The starting design is a nanobody modelled against an antibiotic biosynthesis monooxygenase from an unclassified Shewanella, where it lies along a mostly helical patch of the surface. All structures and effects described here come from computation, and none has been measured in an experiment.

The target sequence, which may be one domain of the protein, is: MNKVTLTGYILVPEAELKAVIEALKVHSQLTKQEPGCLSFSVTQDASNPFKFYVSETFKNQQAFDHHQQRTSHSNWALVSKNVSRHYQFNSLIKD

The starting nanobody is: QVQLQESGGGLVQAGGSLRLSCVASGRGANTDTMVWFRQAPGKERKFVAAIAGSSTYYAESVKGRFTISRDNAKNTVHLQMNSLKPEDTAVYYCHSMDWQTLDEYWGKGTQVTVSS

Predicted starting complex, target first:
Amino acid sequence: MNKVTLTGYILVPEAELKAVIEALKVHSQLTKQEPGCLSFSVTQDASNPFKFYVSETFKNQQAFDHHQQRTSHSNWALVSKNVSRHYQFNSLIKD
Amino acid sequence: QVQLQESGGGLVQAGGSLRLSCVASGRGANTDTMVWFRQAPGKERKFVAAIAGSSTYYAESVKGRFTISRDNAKNTVHLQMNSLKPEDTAVYYCHSMDWQTLDEYWGKGTQVTVSS
């Protein structure tokens, strides 16, 4: 079992906030339904409306790679192209 | 709390059209963000179309043939399916998620069968 966990946050340009939020809702629903997605959450920061915390867990690297491939060809990729991403990747077998 | 009910499925010949509806009801129900998925026999559930706010999204395989729309007065989302192909045969599900609680809601599905 080599679960893959992605945690961190994104920063959304102010002019693009509404469009990103709408696309993020759809992206979240699609991600939660992917085979091998064990959990997915996005939470807007209480003080900074342009910052969103992200936490994702996939059952293995293959499931995560499939997620990345789907995401890179989706409307989310287009709408979120100016979002900055600040992620850490962790594996349960890592050490 | 939230209940989703699909309707409008049936048997249709290739090239035909169907219009699916998903009615949201119950406490907290709304149609701001709704996603249609479909599942063919023996296959994994796949994204079809979504509406979020004023934006619409389509899987590549249905672009130009399917149109998603919302009727806020009736808490209903529609999927107009034109130029249907045998490959569109599946059970179609509507899906919503409460963004604050992350609770998910599914309809029971409606069968679409496209004969050649």
């Amino acid at each position: 079992m080599n679960k893959v966990t992605l945690t961190g946050y994104i920063l959304v340009p102010e002019a693009e906030l509404k469009a990103v939020i709408e696309a993020l809702k759809v992206h979240s629903q699609l991600t939660k339904q992917e085979p091998g997605c064990l959990s997915f959450s996005v939470t807007q920061d209480a003080s900074n409306p342009f910052k969103f915390y992200v936490s994702e867990t996939f059952k293995n690297q293959q499931a995560f790679d499939h997620h990345q491939q789907r995401t890179s060809h989706s409307n989310w990729a287009l709408v979120s192209k100016n979002v900055s991403r600040h992620y850490q990747f962790n594996s349960l077998i890592k050490d | 709390q939230v209940q989703l009910q699909e309707s409008g499925g049936g048997l249709v010949q290739a090239g035909g059209s169907l219009r699916l509806s998903c009615v949201a009801s119950g406490r907290g129900a709304n149609t701001d963000t709704m996603v249609w998925f479909r599942q063919a026999p023996g296959k994994e559930r796949k994204f079809v179309a979504a509406i979020a706010g004023s934006s619409t999204y389509y899987a590549e395989s249905v672009k130009g043939r399917f149109t998603i729309s919302r009727d806020n007065a009736k808490n209903t989302v529609h999927l107009q399916m034109n130029s249907l192909k045998p490959e569109d045969t599946a059970v179609y599900y509507c899906h919503s998620m409460d963004w604050q609680t992350l609770d998910e809601y599914w309809g029971k599905g409606t069968q679409v069968t496209v004969s050649s």

Numbering runs sequentially along each chain and follows no antibody scheme. The center of the site is the target helix running through E22 to Q33. CDR2 of the nanobody covers the E22 end and reaches across to target N75. CDR1 meets target K25 and Q29, while CDR3 lies over the stretch from L24 to Q33. The framework also takes part, with binder F37 and F47 resting against target L30. Each candidate is compared with its parent, the best design up to that point.

The candidate T33N, in CDR1, has a strongly negative predicted effect. In the parent, binder T33 rests against target K25. With asparagine there, the model finds no reliable placement for the nanobody, so there are no new contacts to read. Threonine's branched shape and methyl group plausibly suit the hydrocarbon stem of the lysine better than an amide does.

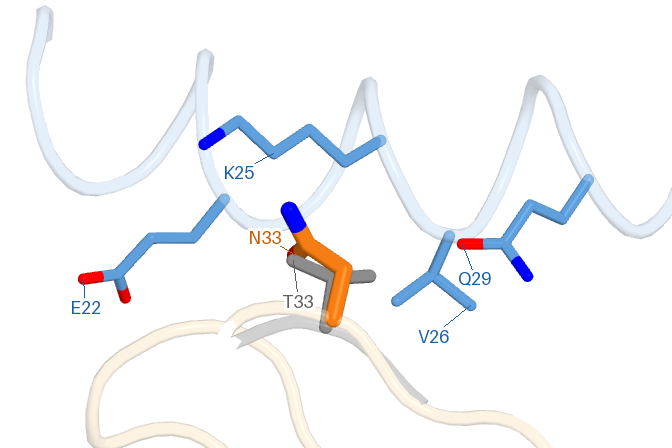
T33N, with the variant laid onto the parent's pose near target E22, K25, V26 and Q29; in all close-ups the old side chain is gray, the new one orange and the target's residues blue. Dashes in these pictures mark polar contacts in a single prediction; the description keeps to bonds found in a majority of the models.

For E104R, in CDR3, the predicted effect is negative. The parent's glutamate lies against target K32, forms a salt bridge with it and hydrogen bonds to target Q33. The arginine variant has no dependable pose. Reversing the charge would put a positive side chain beside the lysine, which is a likely source of the loss.

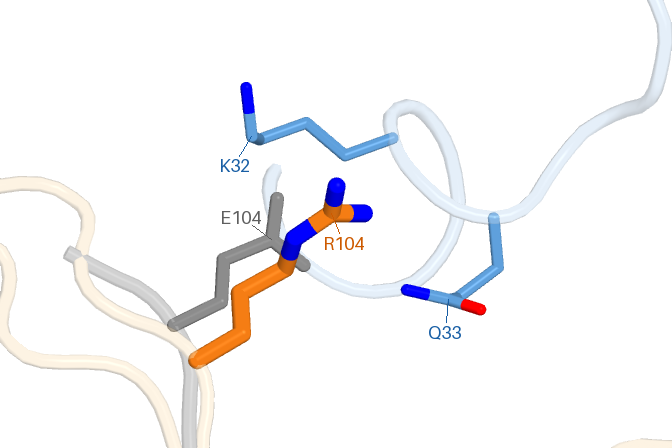
E104R, shown with target K32 and Q33.

Y57F, in CDR2, has a positive predicted effect. Binder Y57 packs against target A23, V26 and N75 and makes a hydrogen bond to the backbone of A23. Phenylalanine gives up that bond but keeps the same packing. The ring therefore seems to be the useful part, and the hydroxyl may not repay the cost of taking it out of water. Y57F is carried forward in the new parent.

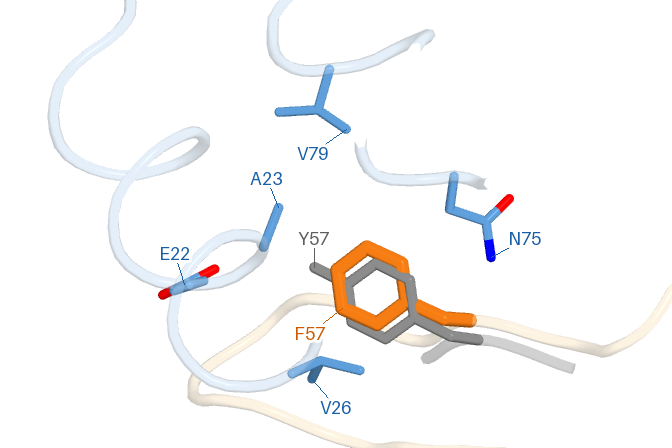
Y57F, shown with target E22, A23, V26, N75 and V79.

With S55N, also in CDR2, the predicted effect is strongly negative. Binder S55 sits against target E22 and hydrogen bonds to it through both backbone and side chain. After the mutation, the complex cannot be placed with confidence. Asparagine can donate hydrogen bonds too, but its greater length probably does not fit the close arrangement that serine makes with the glutamate.

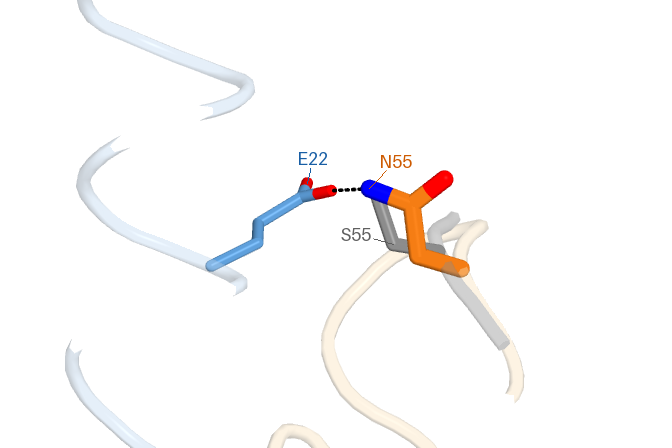
S55N, shown with target E22.

The CDR1 mutation D32N comes out strongly negative in the prediction. Binder D32 forms a salt bridge with target K25, and the asparagine variant does not settle into a reliable pose. Because the two side chains are nearly the same size and shape, the result points to the negative charge as the property that matters here.

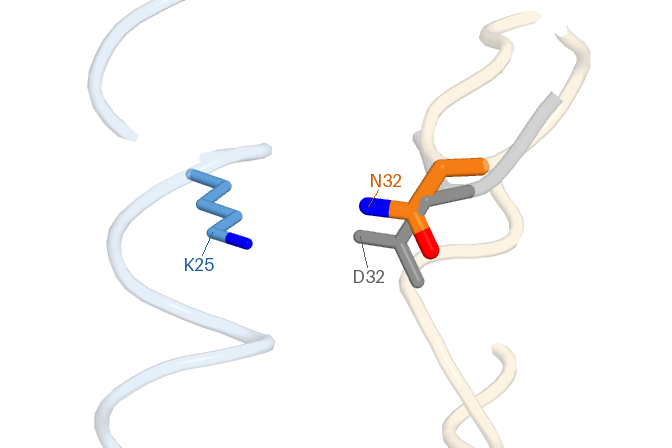
D32N, shown with target K25.

Y58L, in CDR2, is predicted to be about neutral. Binder Y58 only grazes target N75, and leucine does the same. Although it is next to F57 in the sequence, this position appears to lie at the margin of the interface, where an aromatic ring offers no clear advantage. The parent keeps its tyrosine.

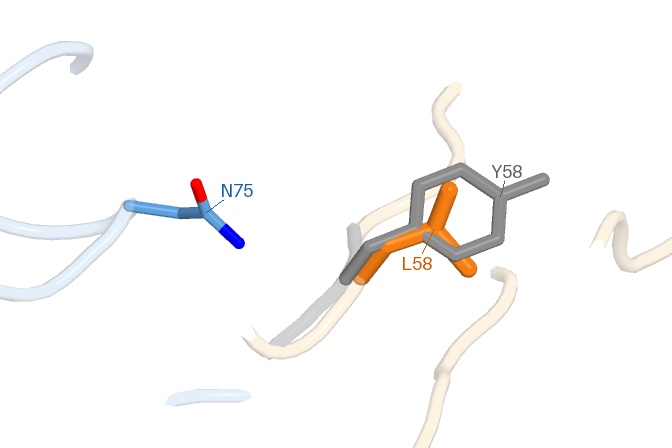
Y58L, shown with target N75.

The predicted effect of W99I, in CDR3, is strongly negative. In this parent the tryptophan lies against target K25 and S28, whereas the isoleucine variant yields no trustworthy pose. Both residues are hydrophobic, so that property alone is not enough. A broad, flat ring can cover a stretch of helix surface that a short, branched side chain probably cannot reach.

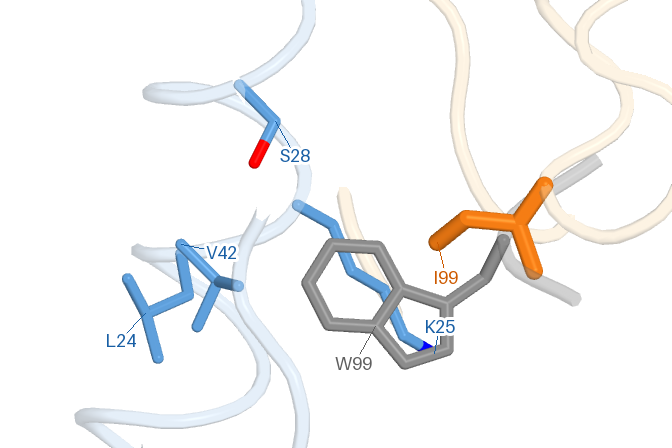
W99I, shown with target L24, K25, S28 and V42.

For L102F, also in CDR3, the predicted effect is strongly positive. Binder L102 makes only a glancing contact with target F40, and the phenylalanine is similarly light in its contact with target K32 and V42. Elsewhere, binder H95 gains a hydrogen bond to target Q29, while binder E104 loses its bond to target Q33. These small changes do not readily explain so large a gain. One possibility is that the ring helps seat the CDR3 loop against the helix. L102F joins Y57F in the parent.

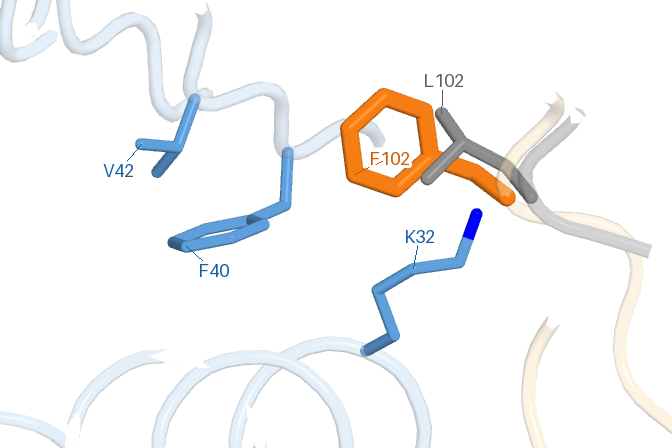
L102F, shown with target K32, F40 and V42.

A52N, in CDR2, gives a strongly negative predicted effect. The methyl group of binder A52 sits against target E22, and with asparagine in its place no convincing pose emerges. As with serine at binder position 55, a small residue may be needed for this loop to come close to the helix, leaving little room for an amide.

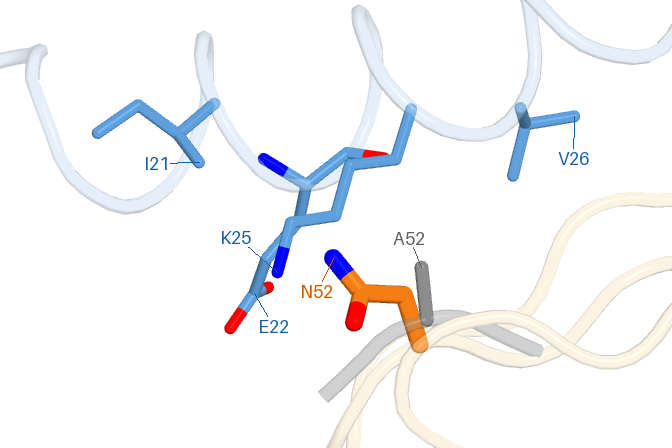
A52N, with the variant laid onto the parent's pose near target I21, E22, K25 and V26.

The predicted effect of F102Y is negative. Where the parent's phenylalanine only brushes target K32 and V42, tyrosine packs against target K32 and S41 and hydrogen bonds to the backbone of V42. Binder E104 also regains its bond to target Q33, but binder W99 loses its packing on target S28. The new contacts may come at the price of shifting CDR3 away from a better fit. As at binder position 57, a tyrosine that makes a hydrogen bond is less favored than a plain phenyl ring. The parent keeps F102.

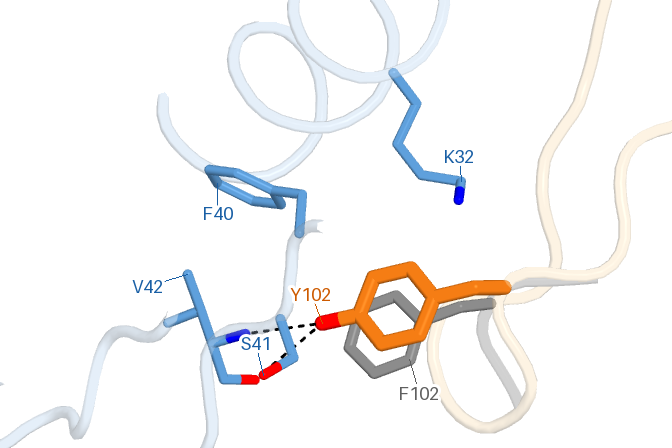
F102Y, shown with target K32, F40, S41 and V42.

S55K is strongly negative in its predicted effect. The close, hydrogen-bonded contact between binder S55 and target E22 disappears, and the nanobody adopts a different pose in which the lysine rests on target S47. A positive charge might seem a natural partner for E22, but the model does not pair them. Together with S55N, this suggests that the position depends on a short side chain, and that a complementary charge cannot make up for extra length.

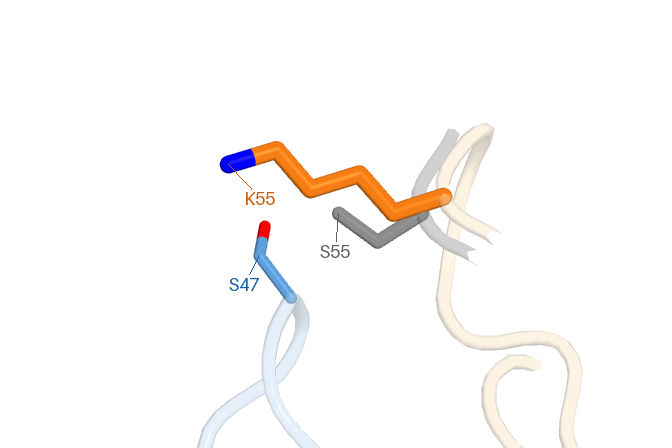
S55K, with the parent laid onto the variant's pose and target S47 drawn.

With F102D, the predicted effect is negative. The aspartate replaces the ring's light contacts with a salt bridge to target K32. Binder E104 stops packing against that lysine and recovers its hydrogen bond to target Q33, so the new acid may partly be displacing its neighbor. Phenylalanine is favored over leucine, tyrosine and aspartate at this position, which is consistent with a preference for a nonpolar aromatic ring, though direct contacts do not account for it.

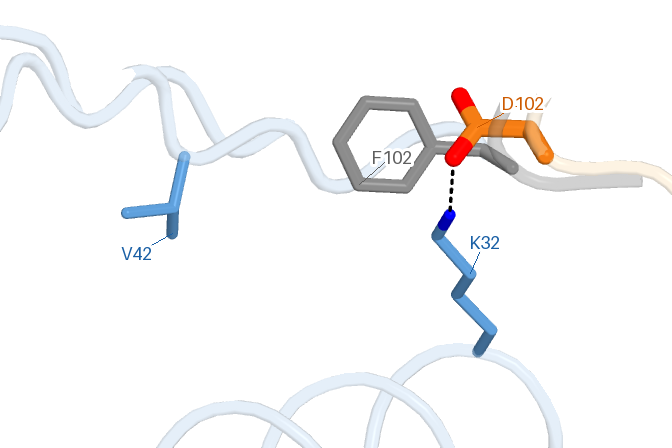
F102D, shown with target K32 and V42.

A50G, in CDR2, leaves the prediction essentially unchanged. Binder A50 packs against target V26, while glycine makes no lasting contact with the target. In the variant, binder V35 picks up contact with V26 and binder F57 with target E22. Nearby side chains seem able to compensate for the missing methyl group, but there is no clear gain and the parent retains alanine.

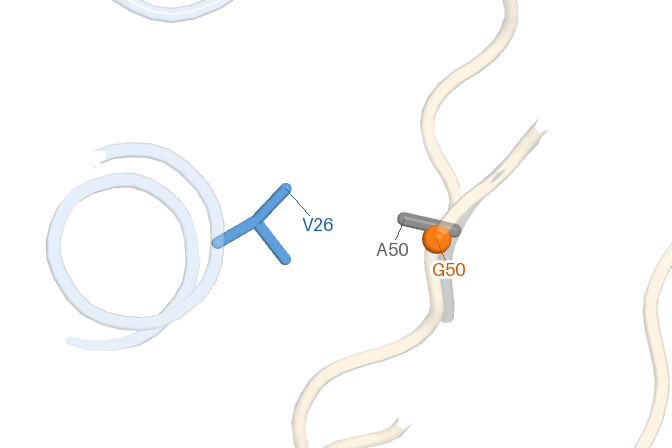
A50G, shown with target V26.

V35T, in CDR1, has a strongly negative predicted effect. Binder V35 packs against target Q29, and threonine, which is almost the same shape, hydrogen bonds to it instead. At the same time, binder H95 loses both its backbone and side-chain hydrogen bonds to Q29. Binder F102 gains packing on target K32 and binder E104 bonds to target Q33 again, without offsetting the loss. The likely explanation is that the new hydroxyl competes for a glutamine that H95 already holds well, whereas valine supports it without interfering.

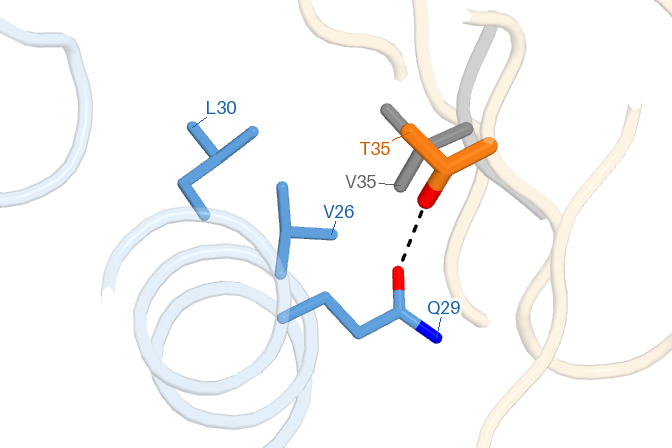
V35T, shown with target V26, Q29 and L30.

For T33E, the predicted effect is strongly negative. The packing of binder T33 on target K25 gives way to a complex with no reliable pose. Glutamate could in principle pair with the lysine, but binder D32 already does so. A longer side chain may crowd this spot, and another negative charge next to D32 could add to the penalty.

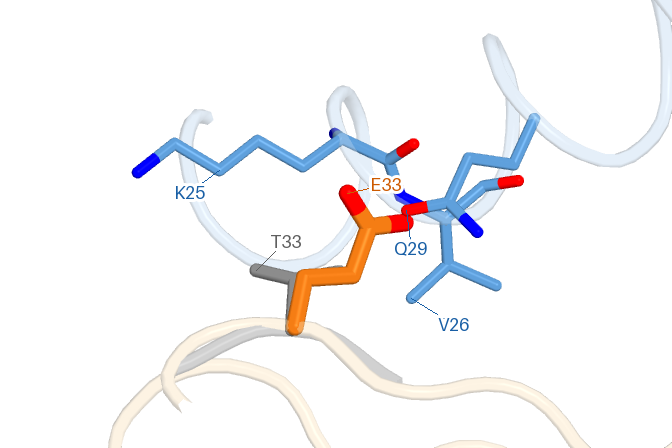
T33E, with the variant laid onto the parent's pose near target K25, V26 and Q29.

T33N, now made in the parent carrying Y57F+L102F, again has a strongly negative predicted effect. Unlike the threonine, which lies against target K25, the asparagine has no consistent contact with the target. The loss extends to other loops, as binder S54 gives up a hydrogen bond to target K18 and binder H95 loses its backbone bond to target Q29. Since both a neutral amide and an acid do poorly here, threonine's compact shape appears to help hold the nanobody in position.

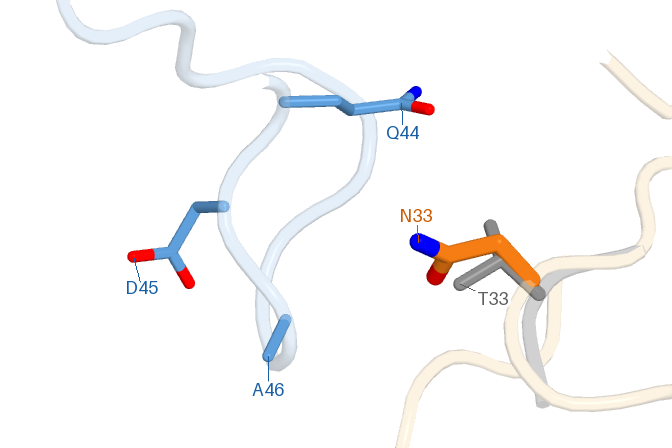
T33N, with the parent laid onto the variant's pose and target Q44, D45 and A46 drawn.

The best design overall is Y57F+L102F. Its predicted improvement over the starting nanobody is large, and its modelled interface is of moderate confidence. Whether it really binds is unknown.

Its sequence is: QVQLQESGGGLVQAGGSLRLSCVASGRGANTDTMVWFRQAPGKERKFVAAIAGSSTFYAESVKGRFTISRDNAKNTVHLQMNSLKPEDTAVYYCHSMDWQTFDEYWGKGTQVTVSS

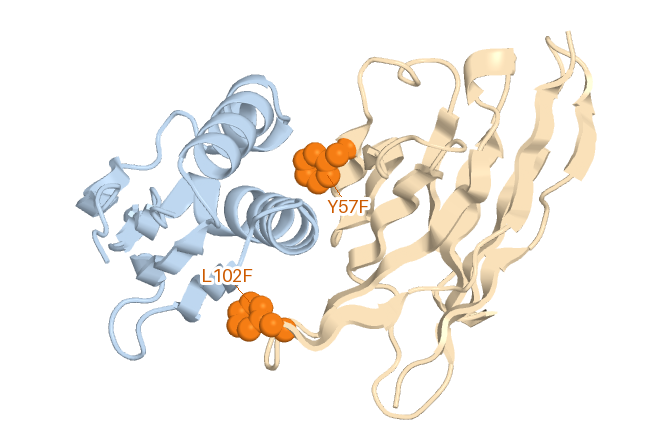
The final complex, with the target in pale blue, the nanobody in pale orange and the side chains that differ from the start as orange spheres.

The predictions favor a binder that fits closely along the target helix from E22 to Q33. At target E22, they favor small binder residues, alanine at 52 and a hydrogen-bonding serine at 55. At target K25, they favor the negative charge of binder D32, the compact T33 and the broad ring of W99, which also covers target L24 and S28. Target Q29 is best served by hydrogen bonds from binder H95 with a nonpolar V35 alongside. Near target K32, glutamate is preferred to arginine at binder 104, although the final model shows packing there and no salt bridge. Phenylalanine is favored at binder 57, over target A23, V26 and N75, and at binder 102 on the edge of the site. Binder F37, F47, H95 and M97 all contribute contacts but were never varied, while positions 50 and 58 each tolerated the substitution tried.

The predictions disfavor larger side chains at binder 33, 52 and 55, removing the charge at 32 and shrinking the ring at 99. They also disfavor polar groups at 35, 57 and 102, even though these form hydrogen bonds or a salt bridge with the target. On this surface, a new polar contact is best judged by what it does to the contacts already in place.